# Fitting a helical minibinder to acyl carrier protein

Our starting design was a 90-residue minibinder that laid two helices against its target, acyl carrier protein. Every structure and outcome here was computed, and none has been tested in the laboratory.

The target sequence: MPETIEERVLKVIAKTQRIPVETVTPQSSFEELGIDSMDSINILFDLESEFEVEIDDEQARHIRYVHEMIAGVTKLLEAKEKASQES

The starting binder: SRAEVARLNRELARLRRILEPIKKEIKALYAILARLLAENEEEPGSEEIRREIRETRRELREAFREHQEYDDELHETRRELHREKRELRQ

On the binder's first helix, Lys27 and Tyr30 rested against the target's Met38. On the second, Arg57, Leu60, Arg61 and Phe64 gathered around the target's Phe45. Farther along, the binder's Asp71, Asp72 and His75 met Arg18 in a target loop. Each step was made on the best design so far, the baseline, and judged against it.

## The patch around the target's Met38

We began with Y30W, which was predicted to impair binding. On the binder's first helix, Tyr30 had touched the target's Ser37, Met38 and Ile41 and hydrogen-bonded to Ser37. Tryptophan kept the packing but lost that bond, and the binder's His75 also lost its hydrogen bond to the target's Arg18. A larger ring apparently could not make up for the missing hydroxyl.

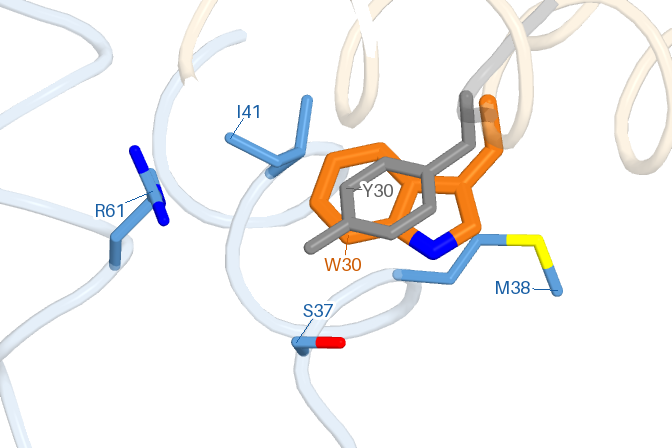
The Y30W swap beside the target's Ser37, Met38, Ile41 and Arg61, with the old side chain gray, the new one orange and target residues blue. Throughout, dashed lines are the polar contacts of just the one model drawn; only those that persist from model to model count as bonds in the text.

## The second helix, from the target's Phe45 to its Arg18

With L60F and H75N together, the modelled interaction got much weaker. The binder's Leu60 had leaned on the target's Phe45, while His75 had lain against Arg18 and hydrogen-bonded to it. The variant had no reliable placement, so we cannot tell whether the bulkier ring or the smaller amide was responsible.

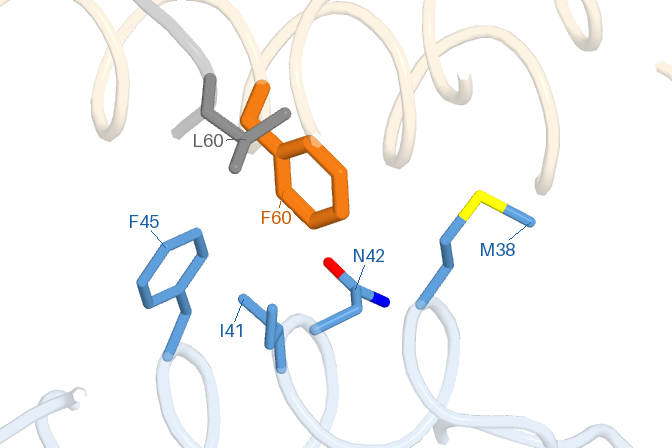
L60F near the target's Met38, Ile41, Asn42 and Phe45.

The next swap, R57H, was expected to reduce affinity sharply. The binder's Arg57 had touched the target's Phe45 and formed salt bridges with Glu48 and Asp57. Histidine is shorter and mostly uncharged, so it probably could not serve both acids, although the complex was too uncertain to show this.

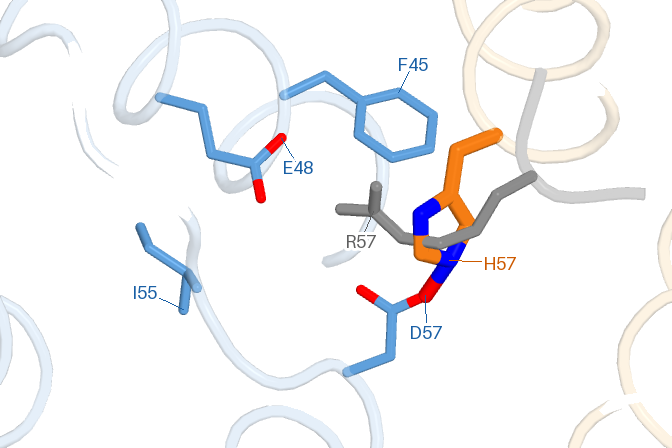
R57H with the target's Phe45, Glu48, Ile55 and Asp57.

F64L, too, was predicted to be very harmful. The binder's Phe64 had sat against the target's Asn42 and Phe45, and with leucine no trustworthy arrangement emerged. Both side chains are hydrophobic, which suggests that the size or flat face of the ring mattered.

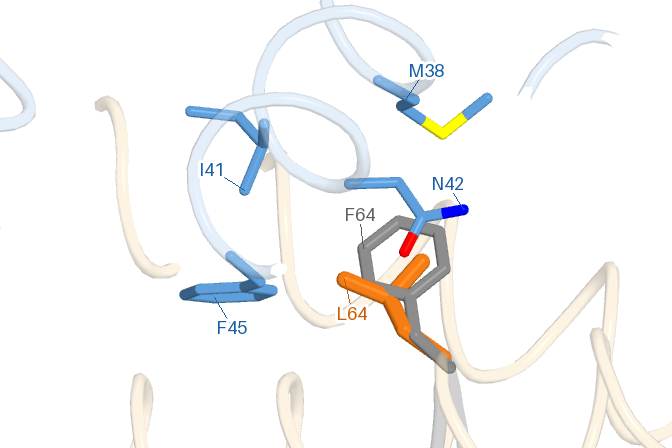
F64L, laid onto the earlier design's pose, with the target's Met38, Ile41, Asn42 and Phe45.

Then came D71Q with D72S, and binding was predicted to suffer badly. Both binder aspartates had formed salt bridges with the target's Arg18. Their neutral replacements left the docking uncertain, plausibly because nothing there balanced the arginine's charge. This step did not separate the two swaps.

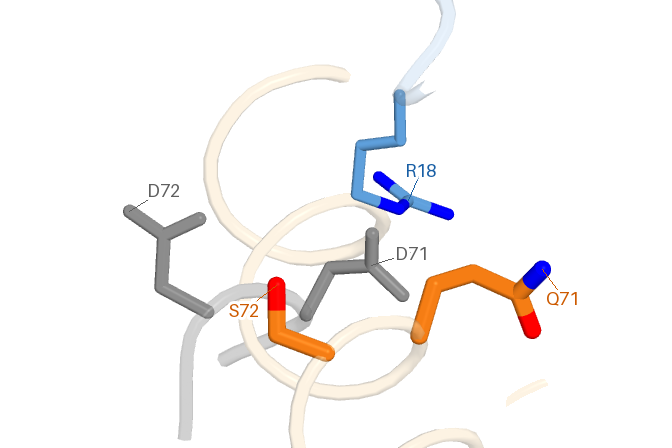
D71Q and D72S beside the target's Arg18.

## Swaps across both helices

Combining Y30N with R61L made the modelled interaction far weaker. The first swap removed the binder's ring from the target's Met38 patch. The second removed a binder arginine that had lain on the target's Phase45-bearing helix, touching Phe45 and pairing with Glu48. With no dependable structure, the blame could not be divided.

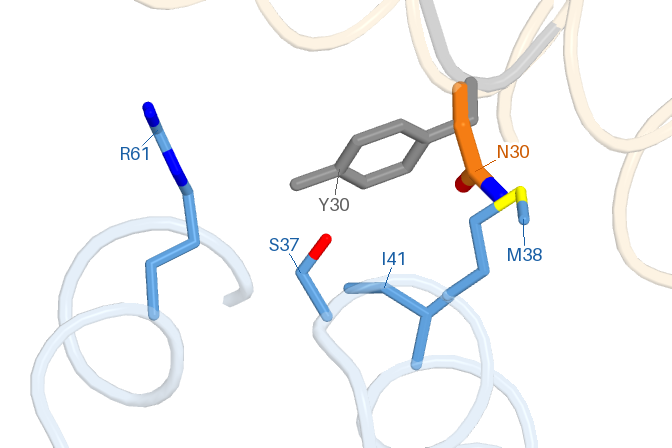
Y30N, laid onto the earlier design's pose, near the target's Ser37, Met38, Ile41 and Arg61.

R61F with Q68E was expected to reduce affinity greatly, and again the binder's position was unresolved. Phenylalanine could not keep the salt bridge from the binder's Arg61 to the target's Glu48. Gln68, also on the second helix, had only grazed the target's Arg18. A glutamate there may have been repelled by the target's Asp46, but that is an inference.

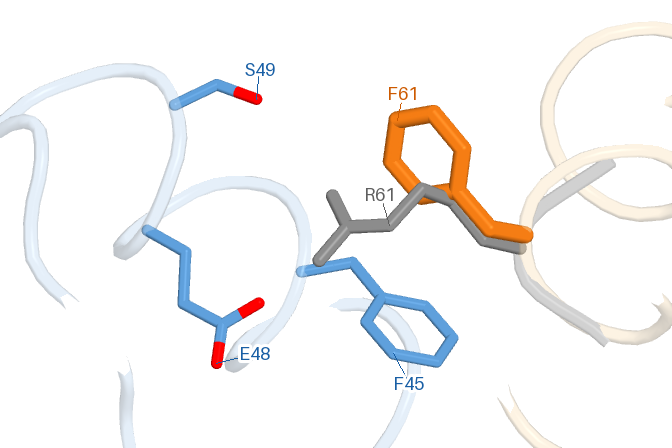
R61F, laid onto the earlier design's pose, with the target's Phe45, Glu48 and Ser49.

The pair E41R and F64L was predicted to impair binding severely. On the first helix, the binder's Glu41 had been close to the target's Glu58, so reversing its charge made chemical sense. But F64L alone had already been enough to unsettle the complex, and this equally uncertain structure told us little about the arginine. The starting design remained the baseline.

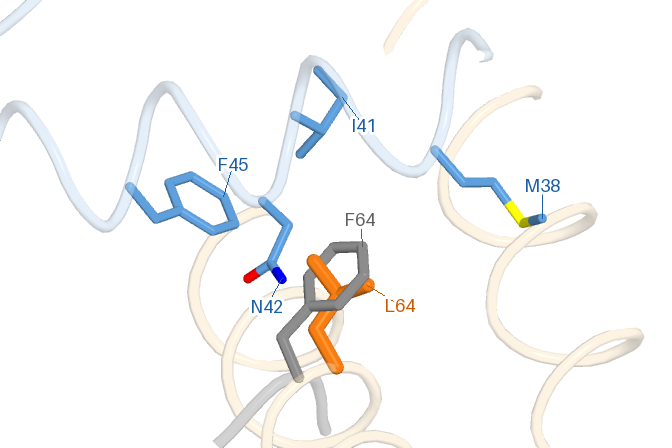
F64L among the target's Met38, Ile41, Asn42 and Phe45.

## Around the target's Arg61 and Asp57

A34V was predicted to improve binding, and it became the baseline. On the binder's first helix, Ala34 had scarcely reached the target's Arg61, whereas valine nestled against it. Arginine has a hydrocarbon stem, which can suit a small nonpolar neighbour. The binder's Ile26 also gained contact with the target's Met38.

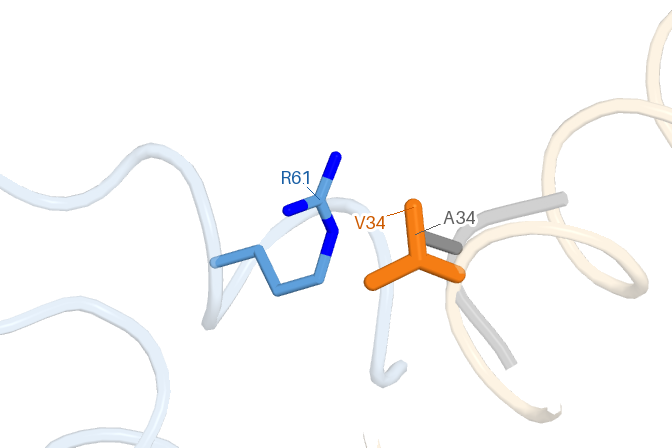
A34V beside the target's Arg61.

At the same position, V34H was expected to reduce affinity. Histidine made no lasting contact with the target, and the binder's Ile26 came away from the target's Met38. A new contact between the binder's Leu37 and the target's Glu58 did not compensate. The site seemed to prefer a compact, branched side chain to a polar ring, and valine stayed.

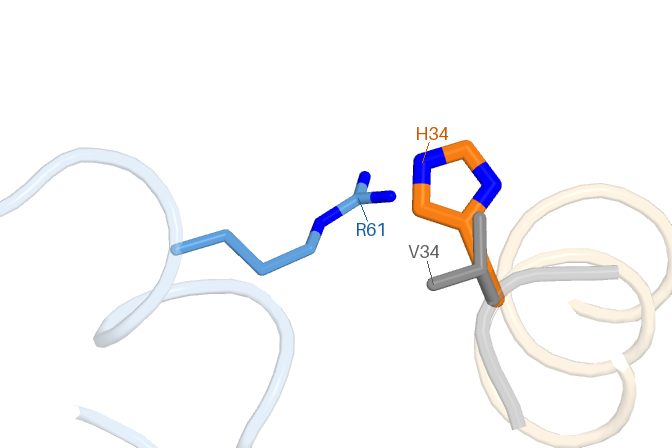
V34H beside the target's Arg61.

Under Y30D and R79E, the modelled interaction got weaker. In this baseline, the binder's Tyr30 hydrogen-bonded to the target's Arg61 as well as Ser37. Aspartate made a salt bridge to that arginine and still touched Met38, but gave up Ser37 and Ile41. Binder position 79, on the second helix, stayed clear of the target either way.

Elsewhere, the binder's Phe64 reached the target's Ile41, but its Arg57 left Phe45 and its His75 lost the hydrogen bond to Arg18. The new salt bridge was probably a poor trade for tyrosine's ring, though R79E may have contributed.

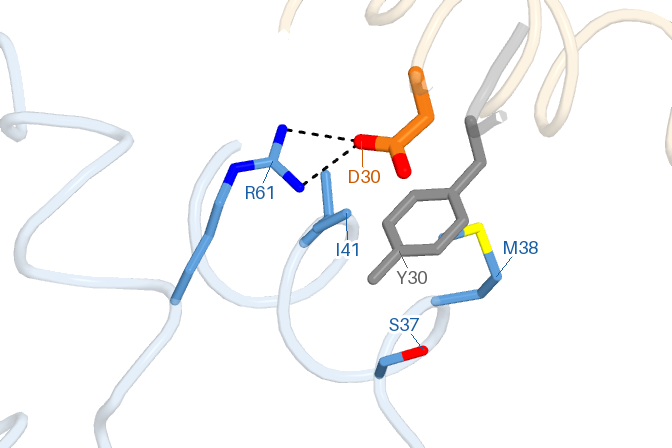
Y30D with the target's Ser37, Met38, Ile41 and Arg61.

L37I with R57V was predicted to be very harmful. The binder's Leu37, on the first helix, and Arg57, on the second, had both touched the target's Asp57. No convincing complex formed after the swaps. Valine cannot make arginine's salt bridges, which fits the histidine result, but the isoleucine was not tested separately.

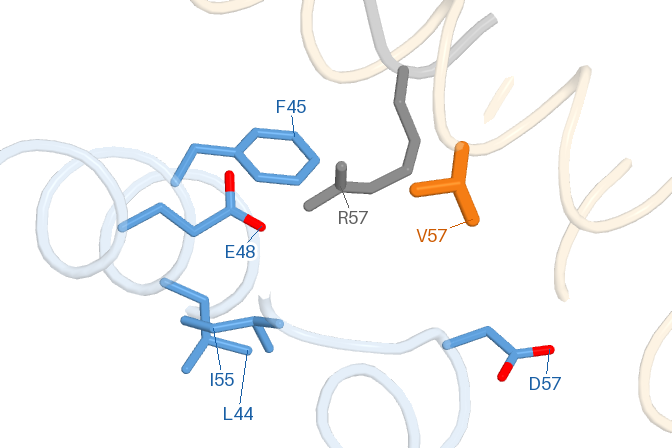
R57V near the target's Leu44, Phe45, Glu48, Ile55 and Asp57.

## The target's acidic rim

E41R with Q68R was expected to enhance affinity, and both swaps were carried forward. The binder's Arg41 replaced a like-charge encounter with a salt bridge to the target's Glu58, though it now lay near the target's positive Arg61. The binder's Gln68 had merely brushed the target's Thr16 and Arg18, whereas Arg68 hydrogen-bonded to Asn42 and paired with Asp46. Both swaps offered positive charge to target acids, and we cannot say which mattered more.

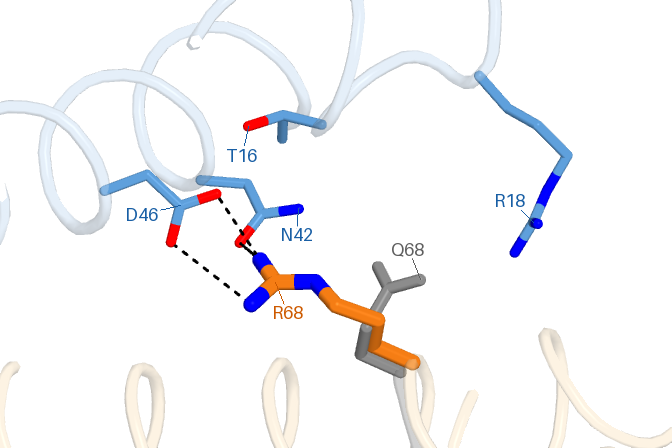
Q68R with the target's Thr16, Arg18, Asn42 and Asp46.

For L37V and D71M, a large loss of affinity was predicted. The binder's Leu37 had rested on the target's Asp57, but the shorter valine only skimmed Asp57 and Glu58. Methionine at binder position 71 lost the salt bridge to the target's Arg18 and hardly touched it. Either the lost reach or the lost charge could have been costly.

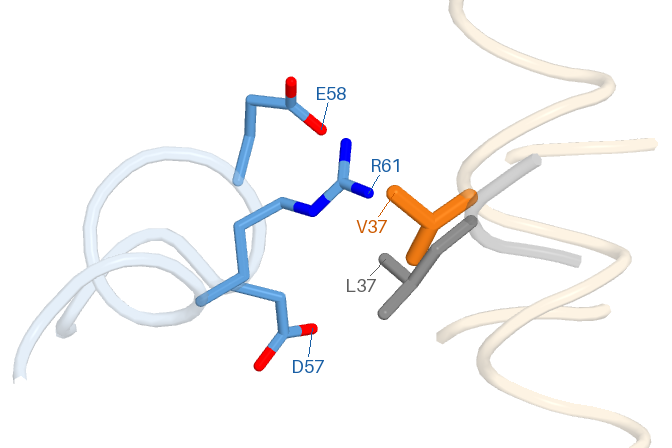
L37V near the target's Asp57, Glu58 and Arg61.

R57K with R61E was predicted to impair binding heavily. The binder's Lys57 kept the salt bridge to the target's Asp57 but lost Glu48 and Phe45. The binder's Glu61 still touched Phe45, yet lacked the arginine's hydrogen bond to its backbone and the bridge to Glu48. That target acid thus lost its positive partners and gained a negative neighbour, a likely reason for the decline.

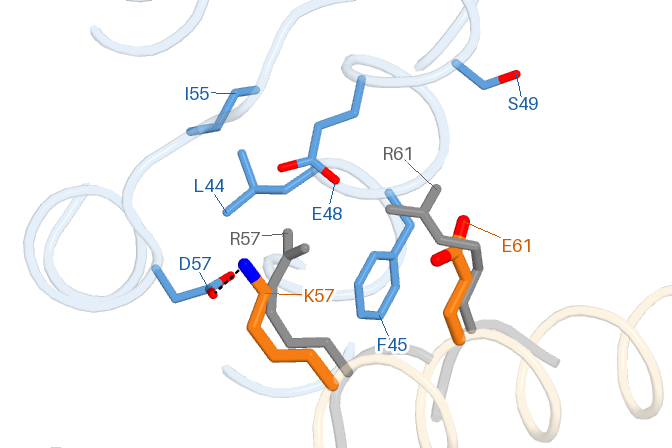
R57K and R61E with the target's Leu44, Phe45, Glu48, Ser49, Ile55 and Asp57.

With N40R and R61W, the modelled interaction got stronger, giving us a new baseline. On the first helix, the binder's Asn40 had made no consistent contact, while Arg40 formed a salt bridge with the target's Asp56. The binder's Trp61 stayed against the target's Phe45, giving up the backbone hydrogen bond and the bridge to Glu48. The binder's Leu33 also met the target's Asp57, and its Arg41 no longer crowded the target's Arg61.

So arginine was not indispensable at binder position 61. We cannot credit the tryptophan itself, however, because every replacement there came with a second swap.

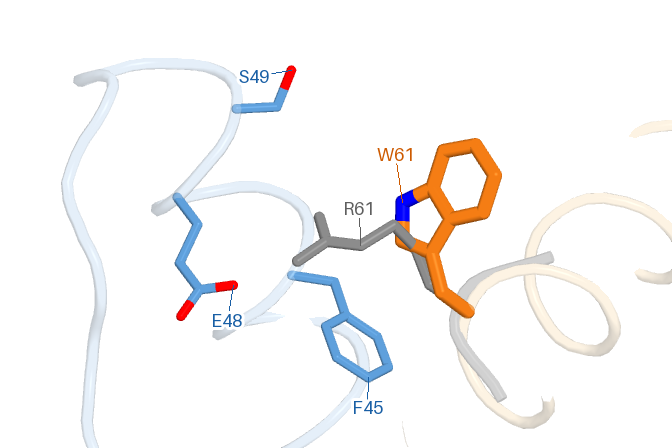
R61W beside the target's Phe45, Glu48 and Ser49.

## The target's Ile41, Phe45 and Arg18

L60M with H75F was expected to reduce affinity. The binder's Met60 kept leucine's contact with the target's Phe45 and added Ile41. Its Phe75 still lay against the target's Arg18 but could not hydrogen-bond as histidine had, and its Tyr30 lost the bond to Ser37. The added nonpolar contact seemingly did not repay those polar losses, and neither swap was kept.

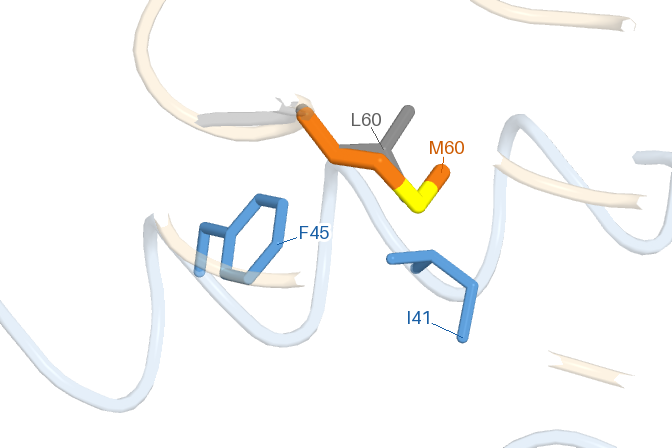
L60M with the target's Ile41 and Phe45.

## What the target wants

The best design carried A34V, N40R, E41R, R61W and Q68R. It was predicted to bind far better than the start, with a confidently modelled interface.

Its sequence: SRAEVARLNRELARLRRILEPIKKEIKALYAILVRLLAERREEPGSEEIRREIRETRRELWEAFREHREYDDELHETRRELHREKRELRQ

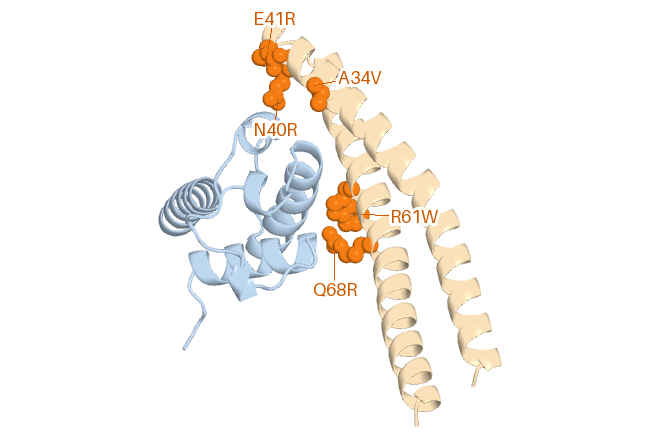
The whole final complex, with the target pale blue, the binder pale orange and side chains that differ from the start as orange spheres.

The predictions favor a nonpolar centre surrounded by matched charges. Around the target's Phe45, that means the binder's Phe64 and Leu60, with tryptophan accepted at 61. At the target's Met38 patch, they favor tyrosine at binder position 30, providing both ring and hydroxyl, flanked by Ile26 and Lys27. The binder's compact Val34 suits the target's Arg61, while its Leu33 and Leu37 cover the target's Asp57.

Around the rim, they favor the binder's Arg57 spanning the target's Glu48 and Asp57. Arginines at binder positions 40, 41 and 68 face the target's Asp56, Glu58 and Asp46, although each arrived with another swap. The target's Arg18 calls for the opposite charge, supplied by the binder's Asp71 and Asp72 and supported by a hydrogen bond from His75.

The clearest things to avoid, on these predictions, are leucine at binder position 64, histidine at 34 or 57, and tryptophan at 30. The paired swaps also caution against stripping the acids that face the target's Arg18, placing acids near its own acidic residues, or trading hydrogen bonds for extra nonpolar contact.